# Side-chain replacements in a minibinder for an archaeal glucosamine-phosphate N-acetyltransferase

The target was a glucosamine-phosphate N-acetyltransferase from Archaea.

Target sequence: MIIMSEIIIREIEENDLENGFLESLDFLRKASNIDRVKAREILKKIINDLNHIIHVAIDDNKIVGSTTLLIEQKFIHEGGLVGHIEDVVVRKDYEGKGVGMKLIRSLLACAEEKNCYKTILDCKDDVKPFYEKIGFHEESNGMRYDHN

Starting binder sequence: QESPRLTPEEREALLARARSAAERLVFAEREPEASGMTDAEFNELEAEYFRLMARLQSGGFKGAYFEPLIEAERQ

Structure prediction before any mutation:
Amino acid sequence: MIIMSEIIIREIEENDLENGFLESLDFLRKASNIDRVKAREILKKIINDLNHIIHVAIDDNKIVGSTTLLIEQKFIHEGGLVGHIEDVVVRKDYEGKGVGMKLIRSLLACAEEKNCYKTILDCKDDVKPFYEKIGFHEESNGMRYDHN
Amino acid sequence: QESPRLTPEEREALLARARSAAERLVFAEREPEASGMTDAEFNELEAEYFRLMARLQSGGFKGAYFEPLIEAERQ
């Protein structure tokens, strides 16, 4: 069998700091100015945290998107787990090519395999149809408190 | 606790299903008119593919999603 997909999905690796990961986050919020020693320390901490999973989308050896799954331990639901999807970013010229869908589905599958009883996220109204197509439904309001 | 280990037979069956799903998904993306796959069928198959791969990875499989499975097995 030959799989001919040009887009692959995998867990982040340390070398991705040299392969444009931080620059890819700039599409969401400026991230690429961080001190590189500090960035490597942060990534090592994330990679060593079993409840912090980052998947990257790769095309032609370049990072074209990423997203994060955080797994939260609860006391309710008899010690249940909740997945939280954060930092969904896809490079603008890759929008509409299914990259976001693949990233989200890969993390939903990880959450399911880890026995999360739900996975939640916040999104703006204009992207709500995208998540509804995946199987999310609107539940409640997002609330934000700014500490600065 | 963690997911149960996979027997060699279970791993082989999951790999075969994952390869088949990936091939169908890639064909449908590249040749949507020729594939004839509806959006609903694509969505369901894609979700299944990621579930198969997550189960394989929890059992120790190291391949990336949509990476050629034959090449991953050679590593």
């Amino acid at each position: 069998m030959i799989i001919m997909s040009e887009i692959i999905i995998r867990e982040i690796e340390e070398n991705d700091l040299e392969n444009g990961f931080l620059e890819s986050l700039d599409f969401l919020r400026k991230a690429s100015n961080i001190d590189r020693v500090k960035a490597r320390e942060i990534l090592k901490k994330i990679i060593n945290d079993l409840n912090h999973i980052i998947h990257v989308a790769i095309d032609d050896n370049k990072i074209v998107g990423s997203t994060t799954l955080l797994i939260e331990q609860k006391f309710i639901h008899e010690g249940g787990l909740v997945g939280h999807i954060e930092d969904v970013v896809v490079r603008k010229d890759y929008e509409g090519k299914g990259v976001g869908m693949k990233l989200i589905r890969s993390l939903l599958a990880c959450a399911e395999e880890k026995n999360c009883y739900k996975t939640i996220l916040d999104c703006k109204d204009d992207v709500k149809p995208f998540y509804e197509k995946i199987g999310f439904h609107e539940e409640s309001n997002g609330m934000r408190y700014d500490h600065n | 606790q963690e997911s149960p280990r996979l027997t060699p037979e279970e791993r082989e069956a999951l790999l075969a299903r994952a390869r088949s799903a990936a091939e169908r998904l890639v064909f449908a993306e590249r040749e949507p008119e020729a594939s004839g796959m509806t959006d609903a069928e694509f969505n369901e198959l894609e979700a299944e593919y990621f579930r198969l791969m997550a189960r394989l990875q929890s059992g120790g499989f190291k391949g990336a999603y949509f990476e050629p499975l034959i090449e991953a097995e050679r590593q």

Nothing was measured; all structures and outcomes described here were computed predictions.

## 1. A64L and E67K

The binder replacements A64L and E67K had a neutral predicted influence on binding relative to the reference, meaning the best design so far, here the starting one. Both original residues only grazed the target strand around I8. The pose shifted, with binder F50 and P68 gaining contact with target I9 and E6, respectively, while binder R55 lost its salt bridge to target E113. These changes may have cancelled, and neither replacement was kept.

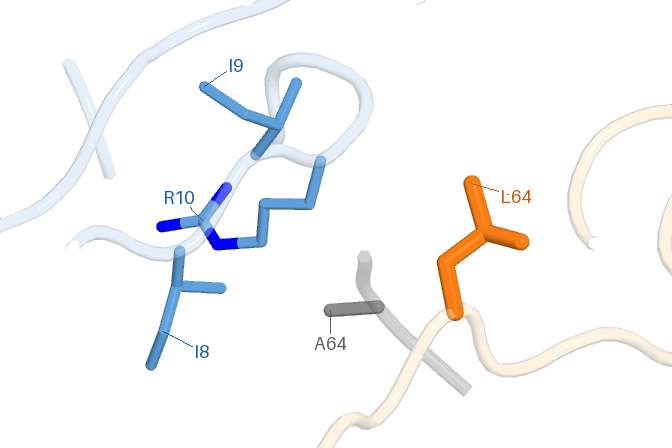
A64L beside target I8, I9 and R10, with the old side chain gray, the new one orange and target residues blue. Dashes in these pictures mark polar contacts in a single prediction; only those that persist from model to model count as bonds in the text.

## 2. R30Y and Y65M

In the R30Y/Y65M mutant, the predicted interaction was greatly weakened, and the reference stood. Binder R30 had hydrogen-bonded to the backbone of target M4. Binder Y65 had paired its backbone with that of target I9 while lying against target I9, H55 and S106. The mutant could not be placed reliably. Losing the aromatic ring was a plausible cause, but its effect could not be separated from that of R30Y.

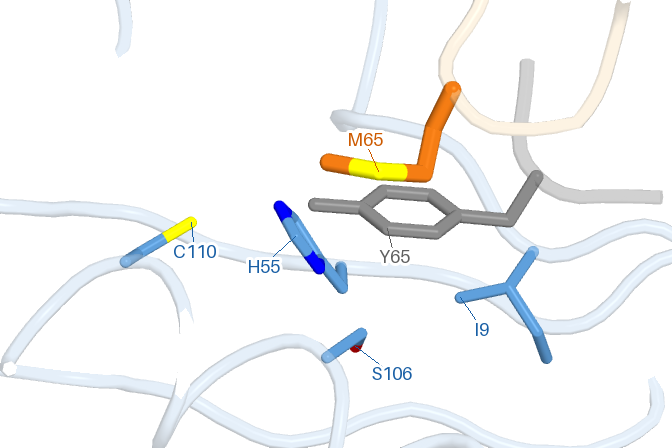
Y65M with target I9, H55, S106 and C110.

## 3. A54N

Judged by the prediction, A54N was a large loss for binding, and it was discarded. The methyl group of A54, on the binder's second helix, had rested against target A109. No dependable pose emerged with asparagine, which suggested that the helices met too closely here to admit a larger, polar group.

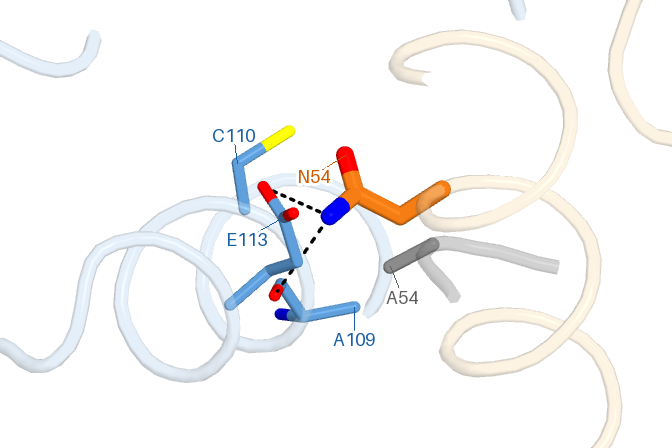
A54N with target A109, C110 and E113.

## 4. F50Q

Computed against the reference, F50Q was strongly negative for binding and was dropped. One helical turn from A54, binder F50 had lain across target K102, R105 and S106. Lysine and arginine have long hydrocarbon stems that can support an aromatic ring. Glutamine probably could not cover that surface as well, and the mutant's binding geometry was left uncertain.

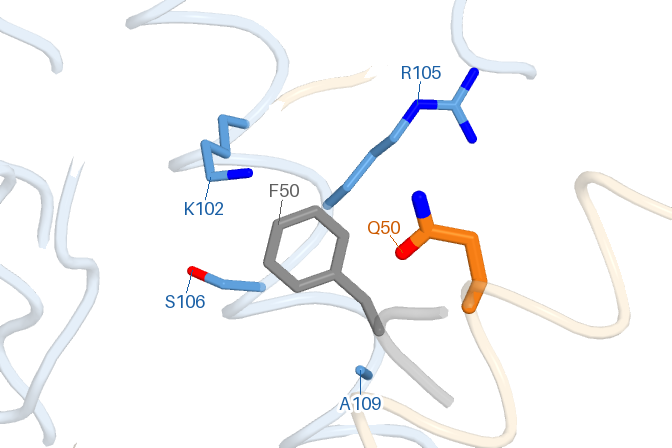
F50Q with target K102, R105, S106 and A109.

## 5. E46V and F66Q

After E46V and F66Q, predicted affinity was reduced, so the reference was retained. Binder E46 had formed salt bridges with target K102 and R105, and F66, in the loop after the binder's second helix, had touched target S5 and K102. The mutant gave up a charge and a ring together, and without a trustworthy pose the loss could not be assigned to either.

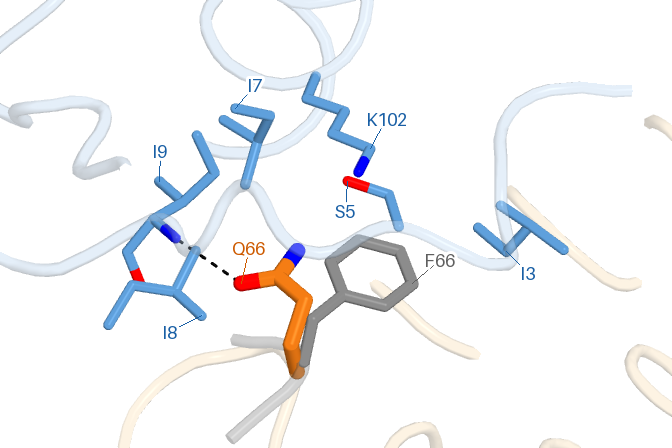
F66Q with target S5, I7, I8, I9 and K102.

## 6. A54S and F66E

The A54S/F66E mutant was expected to bind far more weakly than the reference and was set aside. It yielded no reliable complex. Serine brought a hydroxyl group to the close contact with target A109, while glutamate put a charge where a ring had met target S5 and K102. Stripping water from either group might have been costly.

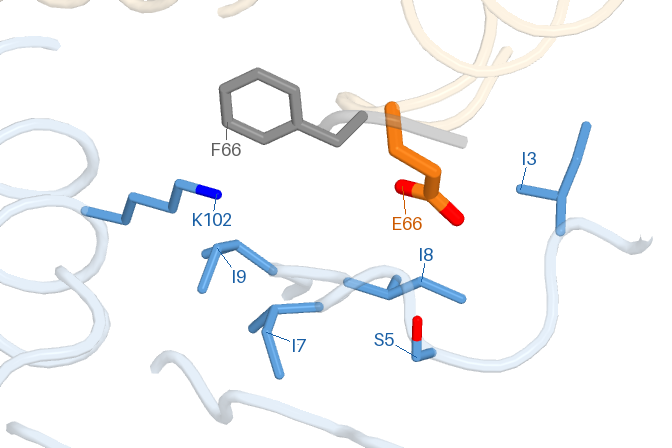
F66E with target S5, I7, I8, I9 and K102.

## 7. A22K and A54F

Together, A22K and A54F were predicted to disfavor binding strongly, and neither was kept. Binder A22 had made no lasting contact with the target, whereas binder A54 had sat directly against target A109. Crowding by the bulky phenylalanine was therefore the likelier explanation, although no well-defined pose was available to confirm it.

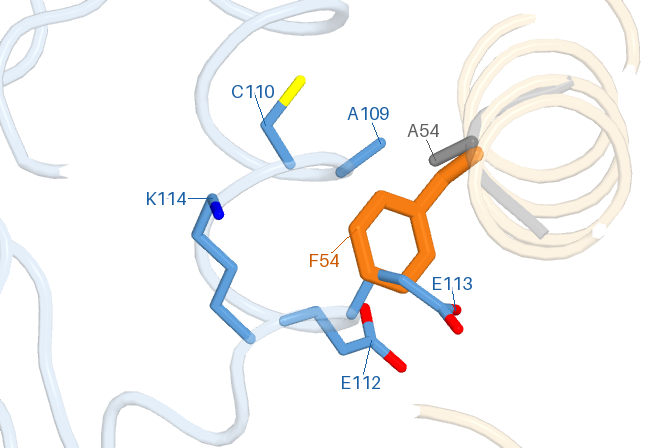
A54F, laid onto the reference pose, with target A109, C110, E112, E113 and K114.

## 8. A47M

In the A47M mutant, the modelled interaction was greatly strengthened. Alanine at this position on the second helix had reached only target R105. Methionine kept that contact and extended to target L108 and A109, so its flexible, nonpolar chain apparently covered surface that alanine had left open.

Elsewhere, binder E23 and N43 came against target I3 and R105, respectively, and binder R51 gained a salt bridge to target E112. This mutant became the reference.

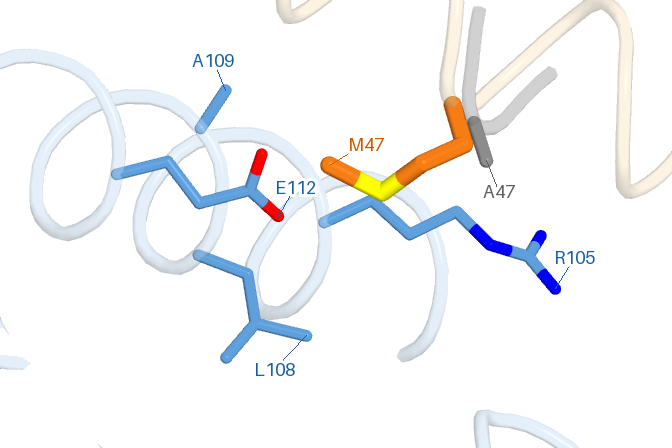
A47M with target R105, L108, A109 and E112.

## 9. E23L and R55K

On the computed evidence, E23L with R55K was a loss for binding, and the pair was dropped. Binder E23 had touched target M1 and I3, but leucine made no steady contact. Binder R55 had formed a salt bridge with target E113, which lysine only brushed, suggesting that positive charge alone did not substitute for arginine's reach. The hydrogen bond from binder S3 to target E113 also disappeared, as did the contacts of binder A22 and V26 with target I3 and S5.

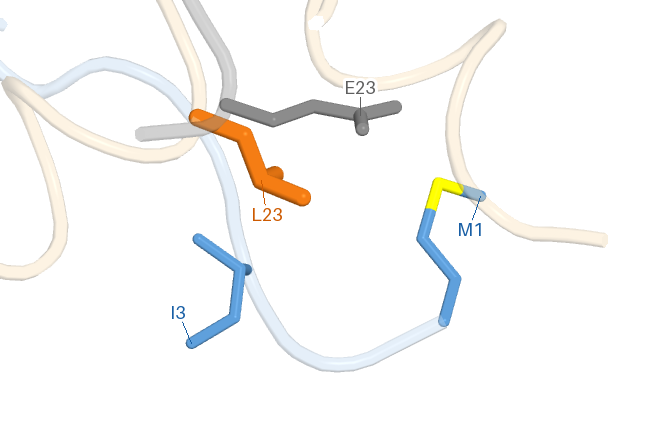
E23L with target M1 and I3.

## 10. A54L and Y65T

For A54L with Y65T, the computed outcome was strongly negative, leaving the reference in place. No credible pose was found. Leucine may have been too large for the space against target A109, and threonine too short to reproduce the tyrosine's packing against target I9, H55 and S106. Either could have accounted for the result.

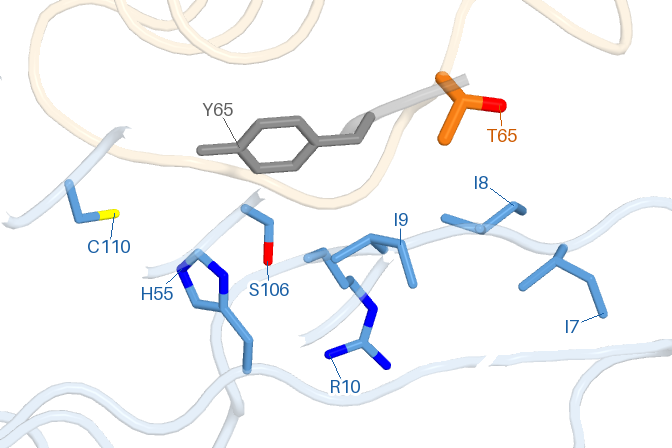
Y65T with target I9, H55, S106 and C110 among the surrounding residues.

## 11. E46A and F66N

Predicted affinity after E46A and F66N was improved, and this mutant became the reference. Binder A46 still touched target R105, although the salt bridges to target K102 and R105 were gone. Binder N66 gave up the ring's contacts with target S5 and K102, instead hydrogen-bonding to the backbone of target I7 and I9 and resting against I8 and I9.

The pose shifted. Binder N43 gained packing and a backbone hydrogen bond at target I134, and binder Y65 reached target C110, while the binder's first helix lost contacts with target I3 and S5. A short polar side chain may have suited the target strand better than the longer glutamine or glutamate, but none of these replacements was tested alone.

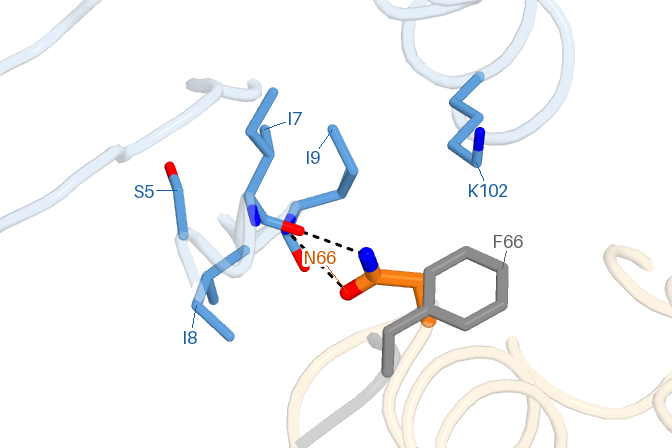
F66N with target S5, I7, I8, I9 and K102.

## 12. Q57I and N66T

The Q57I/N66T mutant was expected to bind more tightly than the reference and took its place. Binder T66 kept the hydrogen bonds to the backbone of target I7 and I9 and the packing against I9, and binder R55 gained a salt bridge to target E113. Binder position 57 had no persistent target contact before or after. Threonine's branched side chain may have steadied the loop, or isoleucine may have acted within the binder; the contacts did not settle the matter.

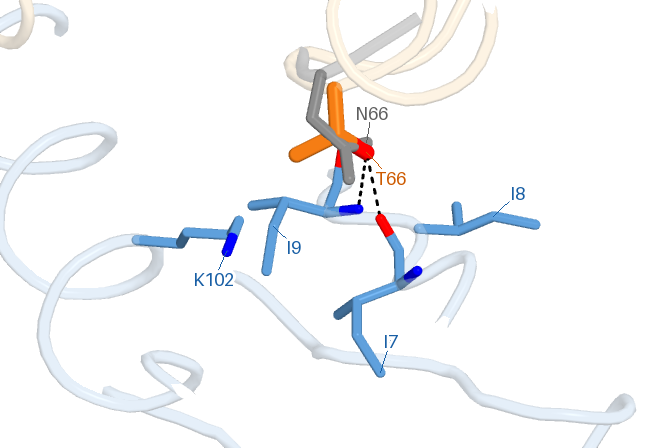
N66T with target I7, I8, I9 and K102.

## 13. M47A and T66N

Within the binding region, the reversions M47A and T66N were predicted to disfavor binding and were not kept. Binder N66 still hydrogen-bonded to the target strand, but binder A47 lost target L108 and scarcely reached R105. Binder N43 moved from target I134 to the backbone of K133, and binder R55 lost its salt bridge to target E113. New contacts from binder Y65 to target R10 and C110 apparently did not compensate. The earlier effect of A47M alone pointed to the missing methionine as a contributor.

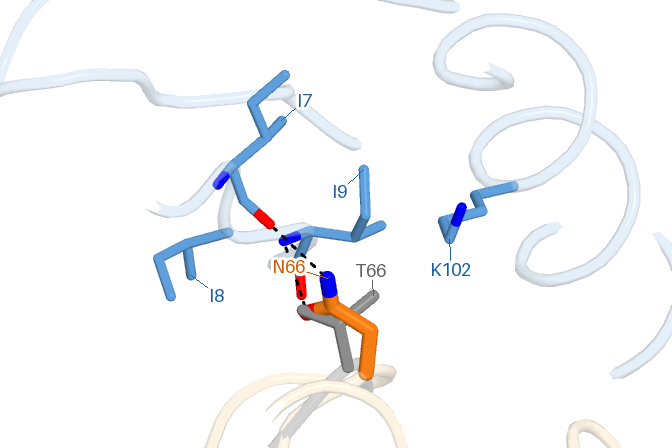
T66N with target I7, I8, I9 and K102.

## 14. N43F and R55Y

In the N43F/R55Y mutant, the predicted interaction was severely weakened, and the reference stood. Binder N43 had hydrogen-bonded to target R105 and the backbone of I134, while binder R55 had paired with target E113. Phenylalanine could not supply those hydrogen bonds, nor tyrosine the positive charge. Losing polar anchors toward both ends of the helix may explain why no reliable pose remained.

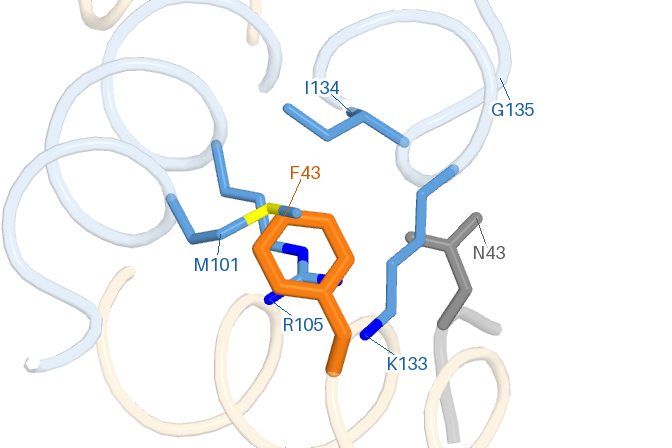
N43F, laid onto the reference pose, with target M101, R105, K133, I134 and G135.

## 15. Q1L and F42L

As modelled, Q1L with F42L made little difference to binding, and the pair was not adopted. The binder's first residue had no steady target contact in either form. Binder F42 had only skimmed target R105, and leucine lost that touch. Both positions appeared too peripheral for these replacements to matter.

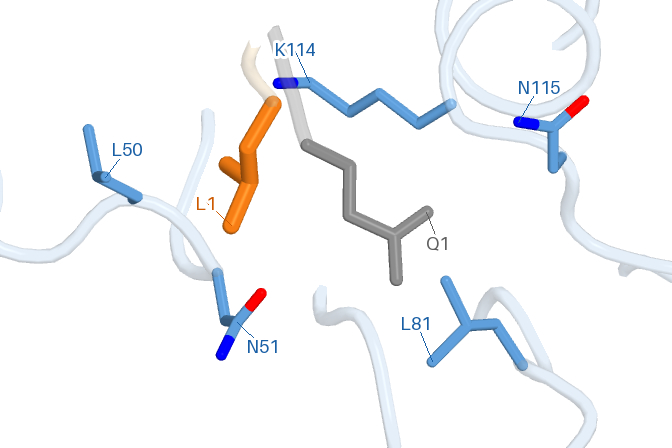
Q1L with target L50, N51, L81, K114 and N115.

## 16. S3R and M47A

Computed against the reference, S3R with M47A was negative for binding and was discarded. Binder R3 exchanged serine's hydrogen bond to target E113 for packing and a salt bridge. Binder A47 again lost target L108 and most of its contact with R105, and binder N43 again moved from target I134 to K133. The recurring pattern implicated M47A, although the separate effect of S3R remained unknown.

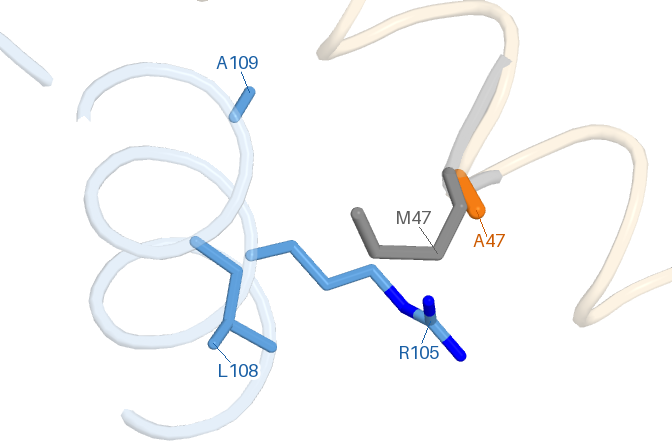
M47A with target R105, L108 and A109.

## 17. Q1I and A64Y

After Q1I and A64Y, predicted affinity was essentially unchanged, and the reference was retained. Binder I1 made glancing contact with target L50, L81 and K114. Binder Y64 settled against target I8, where alanine had only grazed the strand. The added contacts brought no evident benefit, perhaps because they lay at the rim of the interface.

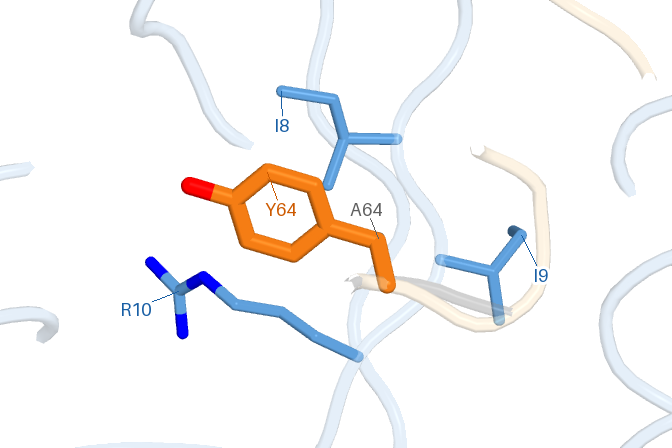
A64Y with target I8, I9 and R10.

## 18. F50G and A64F

The F50G/A64F mutant was expected to bind much more weakly than the reference and was rejected. Its position on the target could not be established. Glycine removed the ring that had covered target K102, R105 and S106, and may also have loosened the binder helix. Because position 64 had tolerated leucine and tyrosine, whereas F50Q alone had been damaging, F50G was the more probable cause.

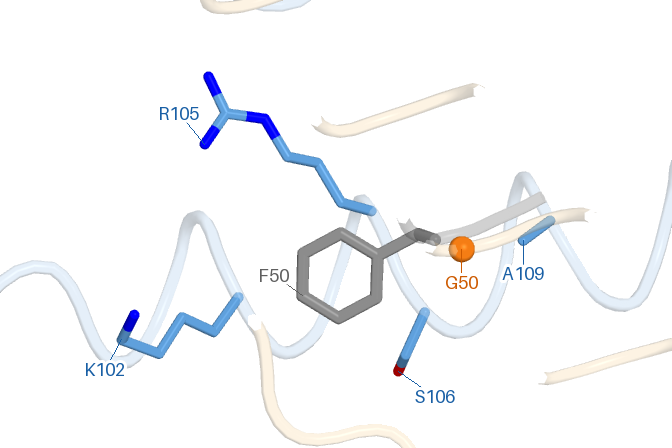
F50G with target K102, R105, S106 and A109.

## The resulting design and the target's preferences

The best design overall was mutant 12, which differed from the start by E46A, A47M, Q57I and F66T. It was predicted to bind far better than the starting design, with a confidently modelled interface.

Final binder sequence: QESPRLTPEEREALLARARSAAERLVFAEREPEASGMTDAEFNELAMEYFRLMARLISGGFKGAYTEPLIEAERQ

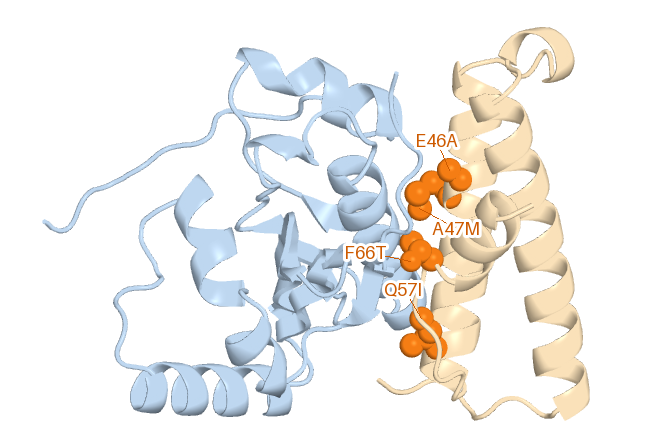
The final complex, with the target pale blue, the binder pale orange and side chains that differ from the start as orange spheres.

The predictions favored a binder helix with a nonpolar center fitted to the target helix spanning K102 to E113. That center called for methionine at binder position 47 to reach target R105 and L108, an aromatic ring at 50 across target K102, R105 and S106, and a small alanine at 54 against target A109. Polar groups flanked it. Binder N43 hydrogen-bonded to target R105 and the I134 backbone, binder R51 paired with target E112, and binder R55, S58 and S3 converged on target E113.

Along the target strand, the favored binder loop carried tyrosine at 65, for packing alongside its backbone bond to target I9, and a short hydrogen-bonding residue such as threonine at 66. Binder I70, E73 and R74 extended the interface over target M4, E6 and I8.

The predictions argued most clearly against enlarging binder position 54, removing the ring at 50 or shortening 47 to alanine. Paired replacements also cautioned against giving up binder N43, R55 or Y65. The salt bridges of binder E46 were dispensable, at least alongside F66N, and hydrophobic replacements at the peripheral positions 1, 42 and 64 offered no predicted gain.